Q: The target is an Lrp/AsnC family transcriptional regulator: MPNIIRCRRTSGRWIRQGVIVVAIDEIDERIVWELCREARLPNKELAERVGIAPSTCLVRVRALVQNGVLRSFHAQPDWASLGLPIEAIVAVRLKAQARAQIKTYAQRVVTLPNVLNVFFLGGADDFLIHVACTSTGQLRDFVATELSMDSSVASTQTNIIFDHLIGVQHMAAGASWADVREAVSTH

The starting design is an 89-residue minibinder: GLQDAMDEDLKNLKKVQRDFQRAIASGFSSRSRRQLERSMEKARRAAEKLKAELARAEKSGDPDEIEMAKQLLRLQTALFARIEAKENQ

This is the structural model for those sequences.
């Protein structure tokens, strides 16, 4: 079960809970992991794997979608097979005065053609932009036109992706990395 | 130019990686080993062309393209090293 995150004001005022976390039980967690591994798993088979009735499983899955625990379902294509063999991560740093608009910037970039993912960072770079292109020439045109020419952008760095592997979706929560490793190793 | 050389080298490196995976799956059969060797030679020739284009671009070319070309050459070195290590097992 995920823990509720709390926050505290330093002025000594009331303690505020941070993010409201939707409570899920162990069965819901198992449903989530099974669907992460095989999203098209028929409901009857999913129910068997988690040990509940199919009608109950259907209700639980619908609730997980409705409450946002399951955000969306998407295919993972081989981009090269679709004529987009050049994948890259473009790191972007914004100018200091543009950082007030950082969320608006990210929202705009995620709608651009050929953008697969955008990651908002807390480090030296503000974003990593995951893109797929037909050629290195198209990649440079994208970076030049959509990023480098933007007056908000201080710098970019393009890193070509040689291989993109999909994670195995074995996750565990723990207070320490040792706890996480132990939980995953027990199945 | 530099972009064309990068596109060619990357295409050849991906072929090498596919041939490497096939060689592993076949236990490095004679046929799979020969296929891998041919694709590695093509990638080697593409890399020489890329090095030549990079040298010409280094003084006046786009710094981001220059860095991408260097990334590809490092990737090739790493891939070839992994293949050689696996073949010696």
């Amino acid at each position: 079960m995920p823990n509720i995150i709390r926050c505290r004001r330093t002025s000594g005022r009331w303690i505020r809970q941070g993010v409201i976390v939707v409570a899920i039980d162990e069965i819901d967690e198992r449903i989530v992991w099974e669907l992460c591994r095989e999203a098209r798993l028929p409901n009857k088979e999913l129910a068997e794997r988690v040990g509940i009735a199919p009608s109950t499983c259907l209700v639980r899955v619908r609730a997980l979608v409705q409450n946002g625990v399951l955000r969306s379902f998407h295919a993972q294509p081989d981009w090269a097979s679709l004529g987009l063999p050049i994948e890259a991560i473009v790191a972007v740093r914004l100018k200091a005065q543009a950082r007030a608009q950082i969320k608006t910037y990210a929202q705009r970039v995620v709608t651009l053609p050929n953008v697969l993912n955008v990651f908002f960072l807390g480090g030296a770079d503000d974003f990593l932009i995951h893109v797929a292109c037909t050629s290195t020439g198209q990649l440079r045109d994208f970076v030049a036109t959509e990023l480098s020419m933007d007056s908000s952008v201080a710098s970019t760095q393009t890193n070509i992706i040689f291989d993109h592997l999909i994670g195995v979706q074995h996750m565990a929560a723990g207070a320490s990395w040792a706890d996480v490793r132990e939980a995953v190793s027990t199945h | 130019g530099l972009q064309d050389a990068m596109d060619e080298d990357l295409k050849n490196l991906k072929k090498v990686q596919r041939d490497f995976q096939r060689a592993i799956a076949s236990g490095f059969s004679s046929r799979s080993r020969r296929q891998l060797e041919r694709s590695m030679e093509k990638a080697r020739r593409a890399a020489e062309k890329l090095k030549a284009e990079l040298a010409r671009a280094e003084k006046s070319g786009d710094p981001d393209e220059i860095e991408m070309a260097k990334q590809l050459l490092r990737l090739q070195t790493a891939l070839f090293a992994r293949i050689e290590a696996k073949e010696n097992q």

How does it sit?

A: Binder helices 1 and 3 lie against the target. Binder L10, M68 and L72 meet target I160, while L13, L75 and L79 gather around target F162. Binder D7 hydrogen-bonds to target T136, Q71 bonds to the target's 158–160 strand, and D62 forms a salt bridge with target R140. All structures and binding effects here are computed, not measured.

Q: If I introduce L10K/K14R, does predicted binding go down?

A: Yes, it drops, with no reliable pose. Binder L10 rests on target I86 and I160, and K14 bonds to the backbone of target P85. A charge in that hydrophobic patch may be costly, though either substitution could be responsible.

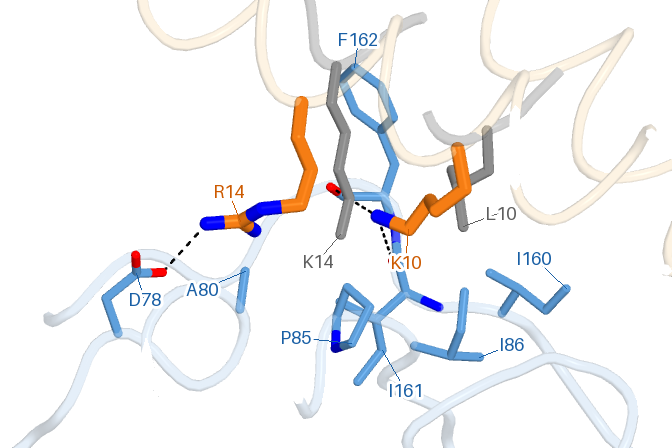
L10K/K14R near target P85, I86, I160 and F162, with old side chains gray, new ones orange and target residues blue. Each close-up shows one of several predicted models, with close polar atoms joined by dashes; only those that persist from model to model count as bonds in the text.

Q: Does E65K leave predicted affinity intact?

A: No, affinity drops, and the pose is uncertain. Binder E65 lies against target R140, so lysine probably sets two positive charges side by side.

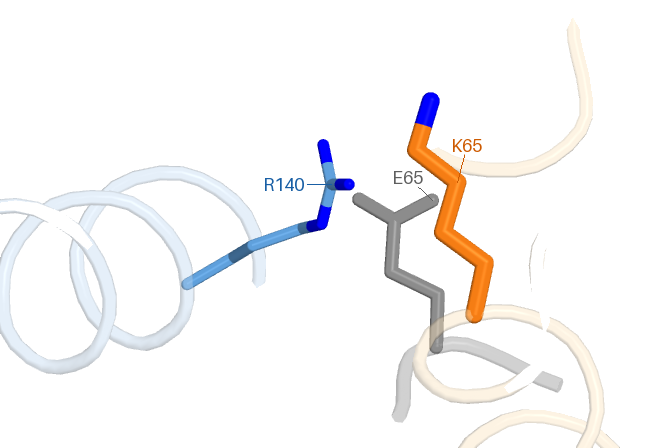
E65K beside target R140.

Q: I need a binder at least as good as the working design. Is D7F/D64E predicted to clear that bar?

A: No, it falls short, without a dependable pose. Phenylalanine cannot make binder D7's hydrogen bonds to target T136. That seems the likelier cost, since D64 only grazes target V143 and T158.

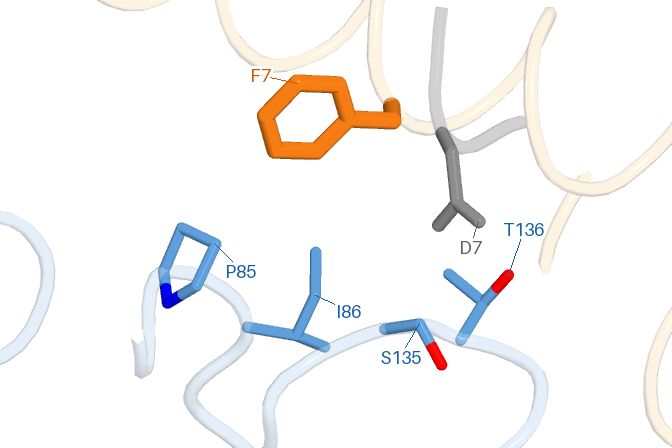
D7F with target S135 and T136.

Q: With D64F/E65L, does predicted binding go down?

A: No, it goes up, and this becomes the working design. Binder F64 nestles against target L139, R140, V143 and T158, a surface aspartate hardly reaches, while L65 keeps the contact with R140. Covering that largely nonpolar patch plausibly outweighs the loss of binder Q3's backbone bond to target T136.

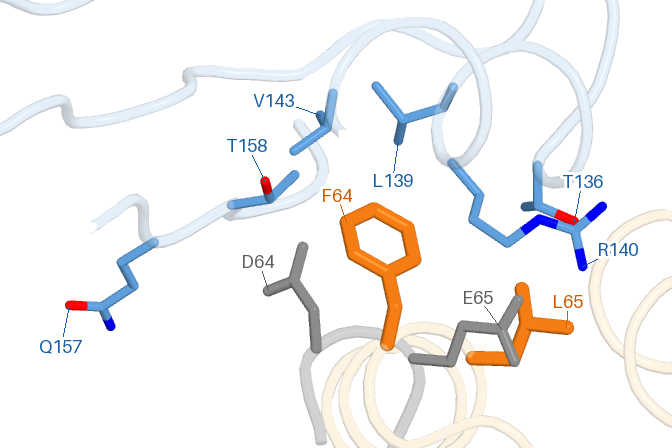
D64F/E65L among target L139, R140, V143 and T158.

Q: Does L13K/Q71M preserve predicted affinity?

A: No, it drops, and the binder cannot be placed with confidence. Lysine puts a charge where binder L13 meets target F162, and methionine forfeits Q71's hydrogen bonds to target T158, N159 and I160. Either could hurt.

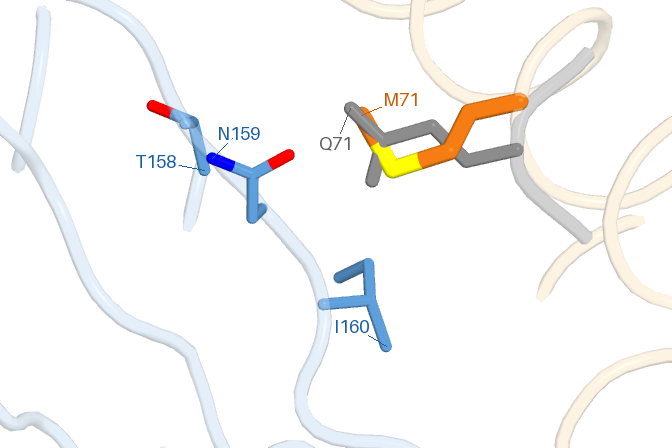
Q71M beside target T158, N159 and I160.

Q: Is K14I/L75V expected to match the working design?

A: No, it falls short, with no trustworthy pose. Binder K14's bond to the backbone of target P85 is impossible for isoleucine, and valine may reach target F162 less well than L75.

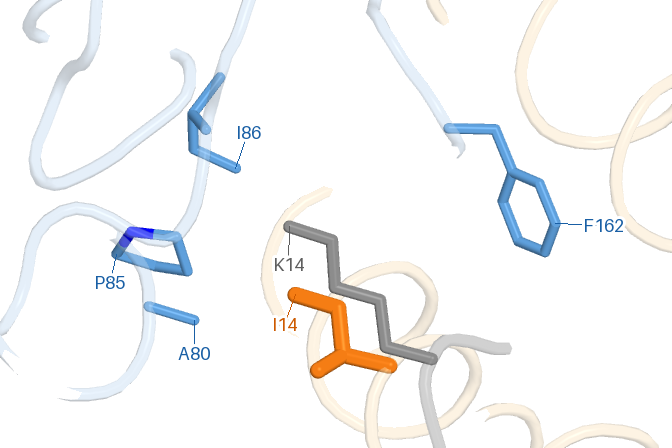
K14I near target P85 and F162.

Q: If I introduce D7E/Q71H, does modelled binding fall?

A: Yes, sharply, and the pose is unresolved. Both new side chains are polar, but the bonds from binder D7 to target T136 and from Q71 to the target strand may demand precise length and geometry.

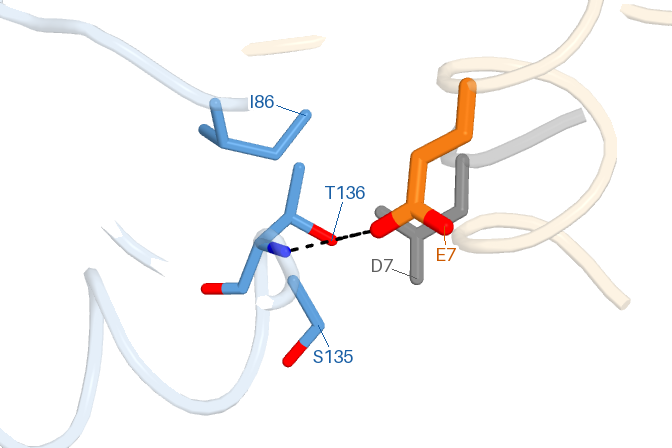
D7E near target S135 and T136.

Q: Does predicted affinity survive L72I/L75I?

A: It actually increases, and both substitutions are kept. Binder I72 and I75 touch target I160 and F162 respectively, as the leucines do, while binder L10 and K14 gain contact with F162. The changed shapes may let the helices settle more snugly.

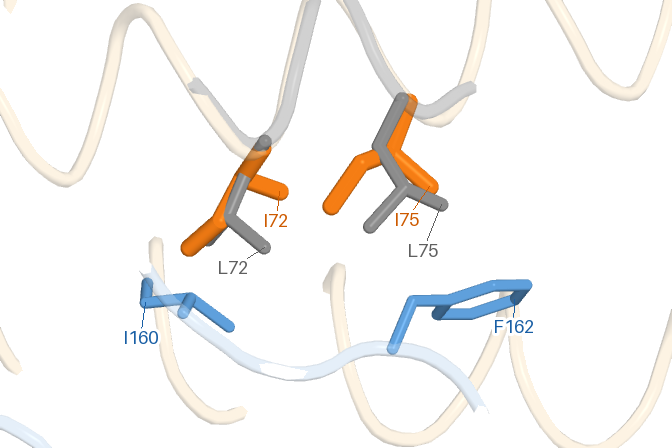
L72I/L75I against target I160 and F162.

Q: Is L79R predicted to clear the bar?

A: No, it falls far short, with no credible pose. Binder L79 helps enclose target F162, and a long, charged arginine probably disrupts that hydrophobic cluster.

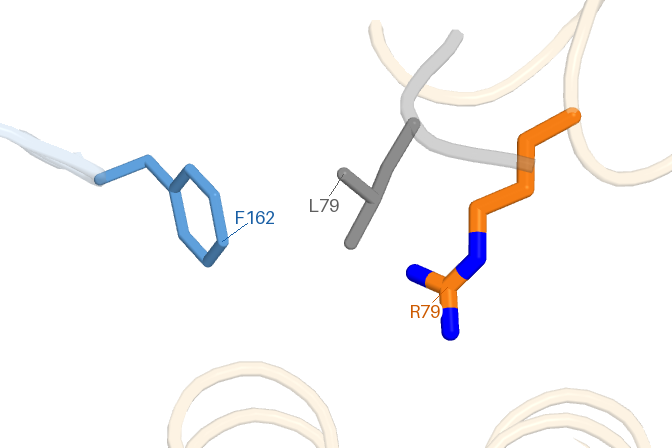
L79R beside target F162, with the variant overlaid on the earlier design's pose.

Q: Does predicted binding go down with L10Q?

A: Yes, it drops. Binder Q10 touches target I86 instead of F162, and binder K14 loses both its bond to target P85 and its contact with F162. A polar amide seems ill suited to this oily patch.

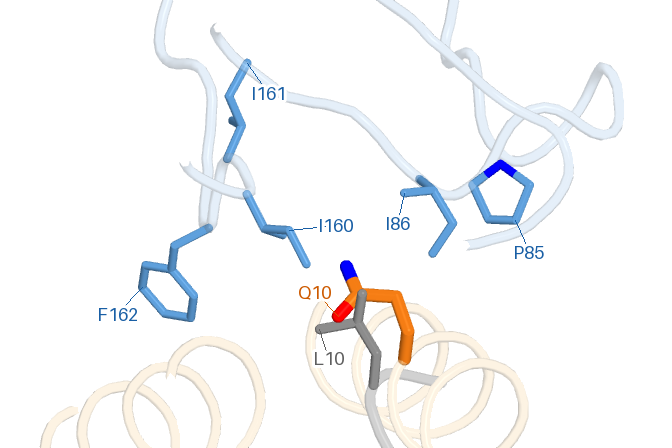
L10Q among target P85, I86 and F162.

Q: Does L65D leave computed affinity intact?

A: Yes, it is about the same, and the working design keeps L65. Aspartate trades packing against target R140 for a salt bridge with it, apparently an even exchange. This suggests that F64 supplies the earlier gain from D64F/E65L.

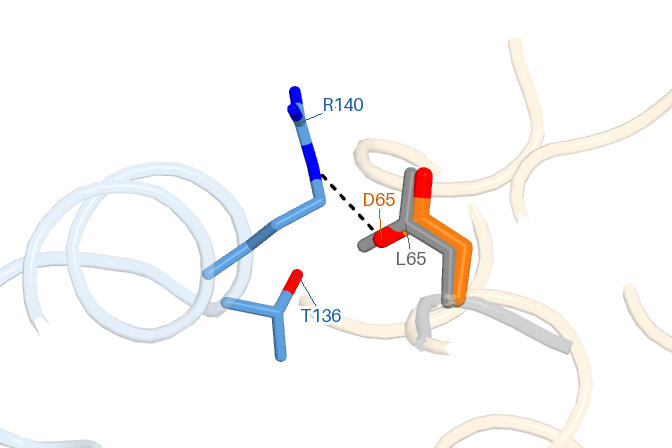
L65D near target T136 and R140.

Q: Is D62E/Q71F expected to be at least as good as the working design?

A: No, it falls far short, and its placement is uncertain. Glutamate keeps the charge that pairs binder D62 with target R140, but phenylalanine cannot reproduce Q71's bonds to the target strand, making it the stronger suspect.

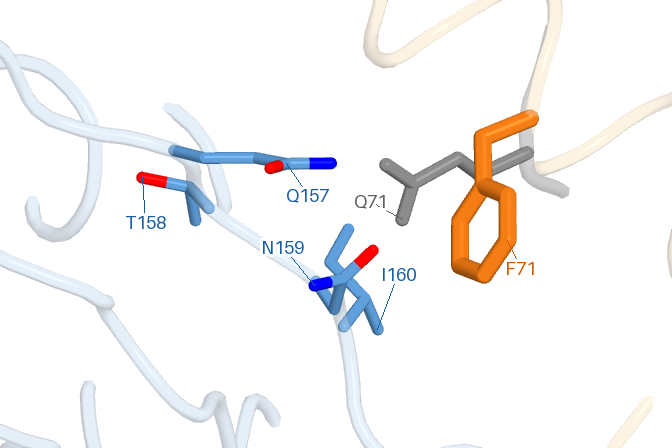
Q71F beside target T158, N159 and I160.

Q: If I introduce M6S/L10F, does predicted binding drop?

A: No, it rises, and the pair carries forward. Binder F10 spans target I86, I160 and F162, where leucine now meets only F162, while S6 gives up most of methionine's contact with target T136. Binder K14 switches its backbone partner from target P85 to F162, and L65 gains contact with T136. The ring's wider coverage is a plausible cause, though it is not isolated.

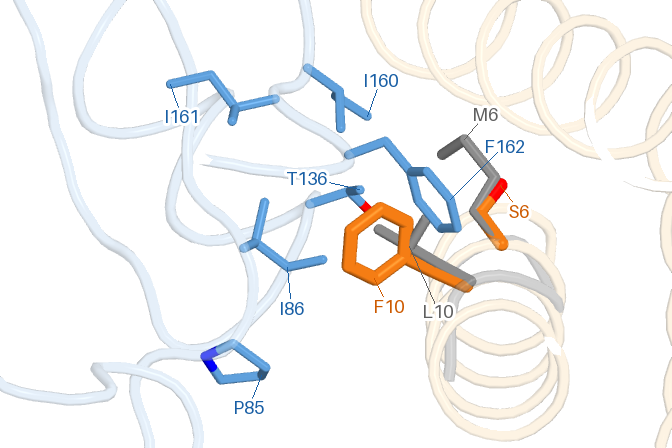
M6S/L10F with target I86, T136, I160 and F162.

Q: Does Q3G/D7Y keep predicted affinity intact?

A: No, it drops steeply. Binder Y7 rests on target P85, abandoning D7's contact with target S135 and bonds to T136. Position 3 has only glancing contacts before and after, so the lost bonds probably matter more.

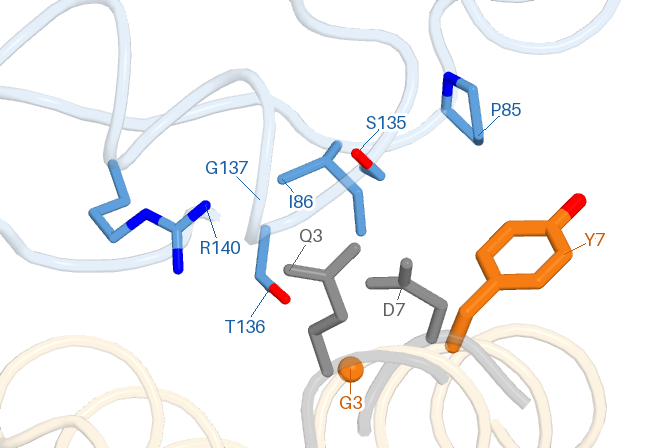
Q3G/D7Y near target P85, S135 and T136.

Q: Is F64L/Q71E predicted to meet the bar?

A: No, it falls short. Binder L64 keeps target R140 and V143 and adds A144, but loses L139 and T158. Binder M68 shifts from T158 toward L139 and R140, and L65 leaves target T136. Binder E71 merely leans on target I160, perhaps because glutamate cannot donate hydrogen bonds to backbone carbonyls.

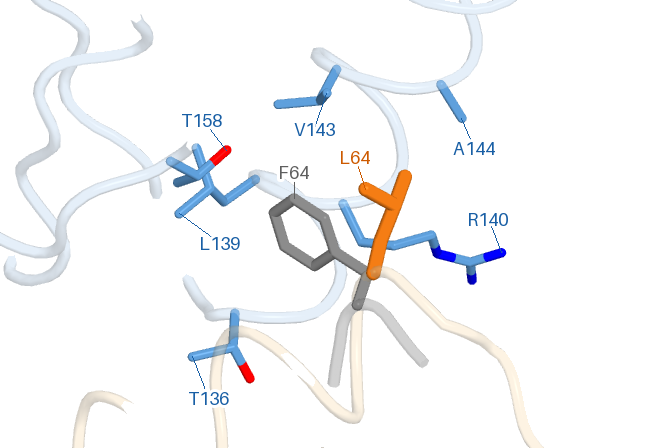
F64L among target L139, R140, V143, A144 and T158.

Q: With Q3A/L65E, does modelled binding go down?

A: No, it holds steady, and the working design stays unchanged. Binder A3 gains a backbone bond to target T136, while E65 loses leucine's contact there and only brushes target R140. The effects may cancel, or both may be small.

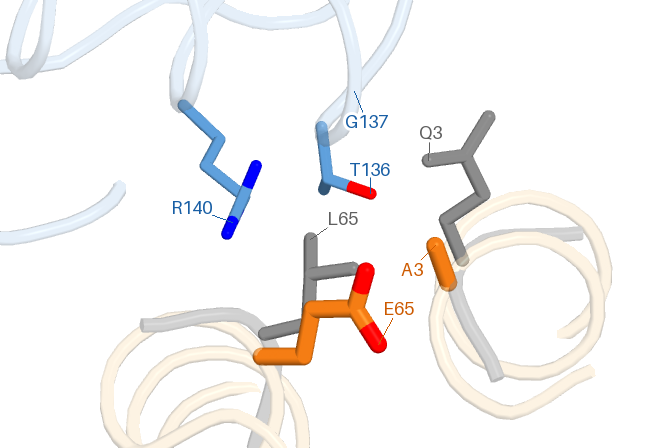
Q3A/L65E near target T136, G137 and R140.

Q: Does Q3S leave predicted affinity intact?

A: Affinity actually increases, and S3 joins the working design. Where glutamine only skims the target, serine bonds to target T136 through both backbone and side chain, and to the backbone of G137. Its short hydroxyl side chain seems well suited to the start of this target helix.

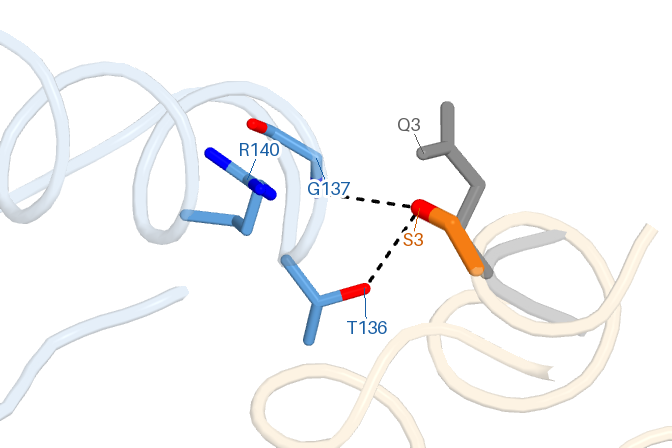
Q3S beside target T136 and G137.

Q: Is S6K/F64S predicted to clear the bar?

A: No, it falls far short. Binder K6 gains packing and a hydrogen bond with target T136, but S3 loses its bonds to T136 and G137. Binder S64 scarcely reaches target R140, vacating the patch that phenylalanine covers, although M68 picks up target L139 and R140. Both substitutions may contribute.

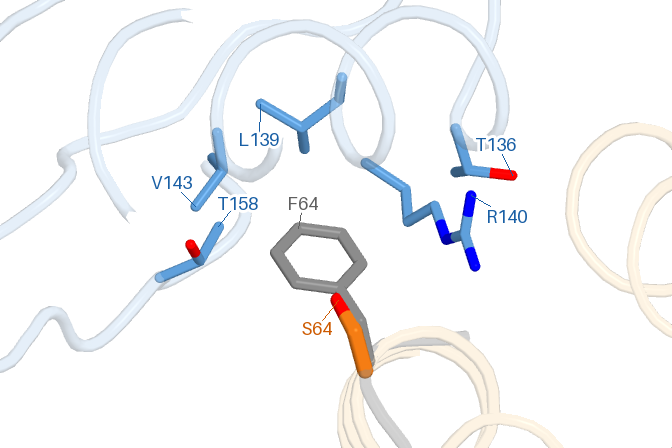
F64S near target L139, R140, V143 and T158.

Q: Which design is best overall?

A: It carries Q3S/M6S/L10F/D64F/E65L/L72I/L75I and is predicted to bind far better than the start, with a confidently modelled interface.

Its sequence is: GLSDASDEDFKNLKKVQRDFQRAIASGFSSRSRRQLERSMEKARRAAEKLKAELARAEKSGDPFLIEMAKQILRIQTALFARIEAKENQ

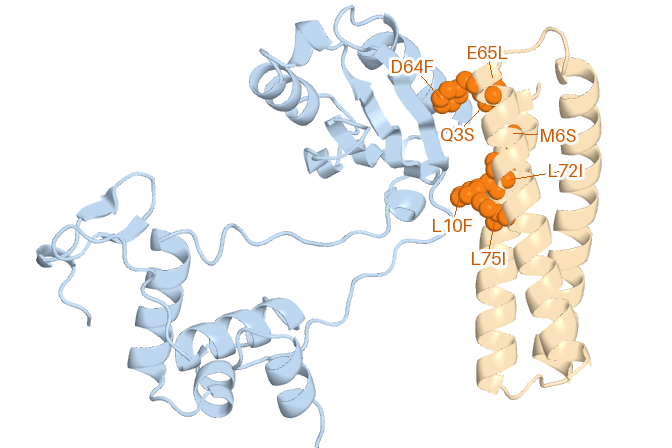
The final complex, with the target pale blue, the binder pale orange and side chains that differ from the start as orange spheres.

Q: What does this target want from a binder?

A: The predictions favor hydrophobic cover on two patches. Around target I86, I160 and F162, the binder does best with F10, L13, I72, I75 and L79. On target L139, R140, V143 and T158, it does best with F64.

They also favor precise polar partners: binder S3 and D7 at the target helix starting at T136, and Q71 along the target strand. Every design replacing D7, K14 or Q71 fares worse, though each carries a second substitution. Beside target R140, binder D62 keeps its salt bridge, and position 65 accepts leucine or an acid.

The predictions argue against lysine at binder position 65, polar or charged side chains at 10 and 79, and, less certainly, shrinking F64.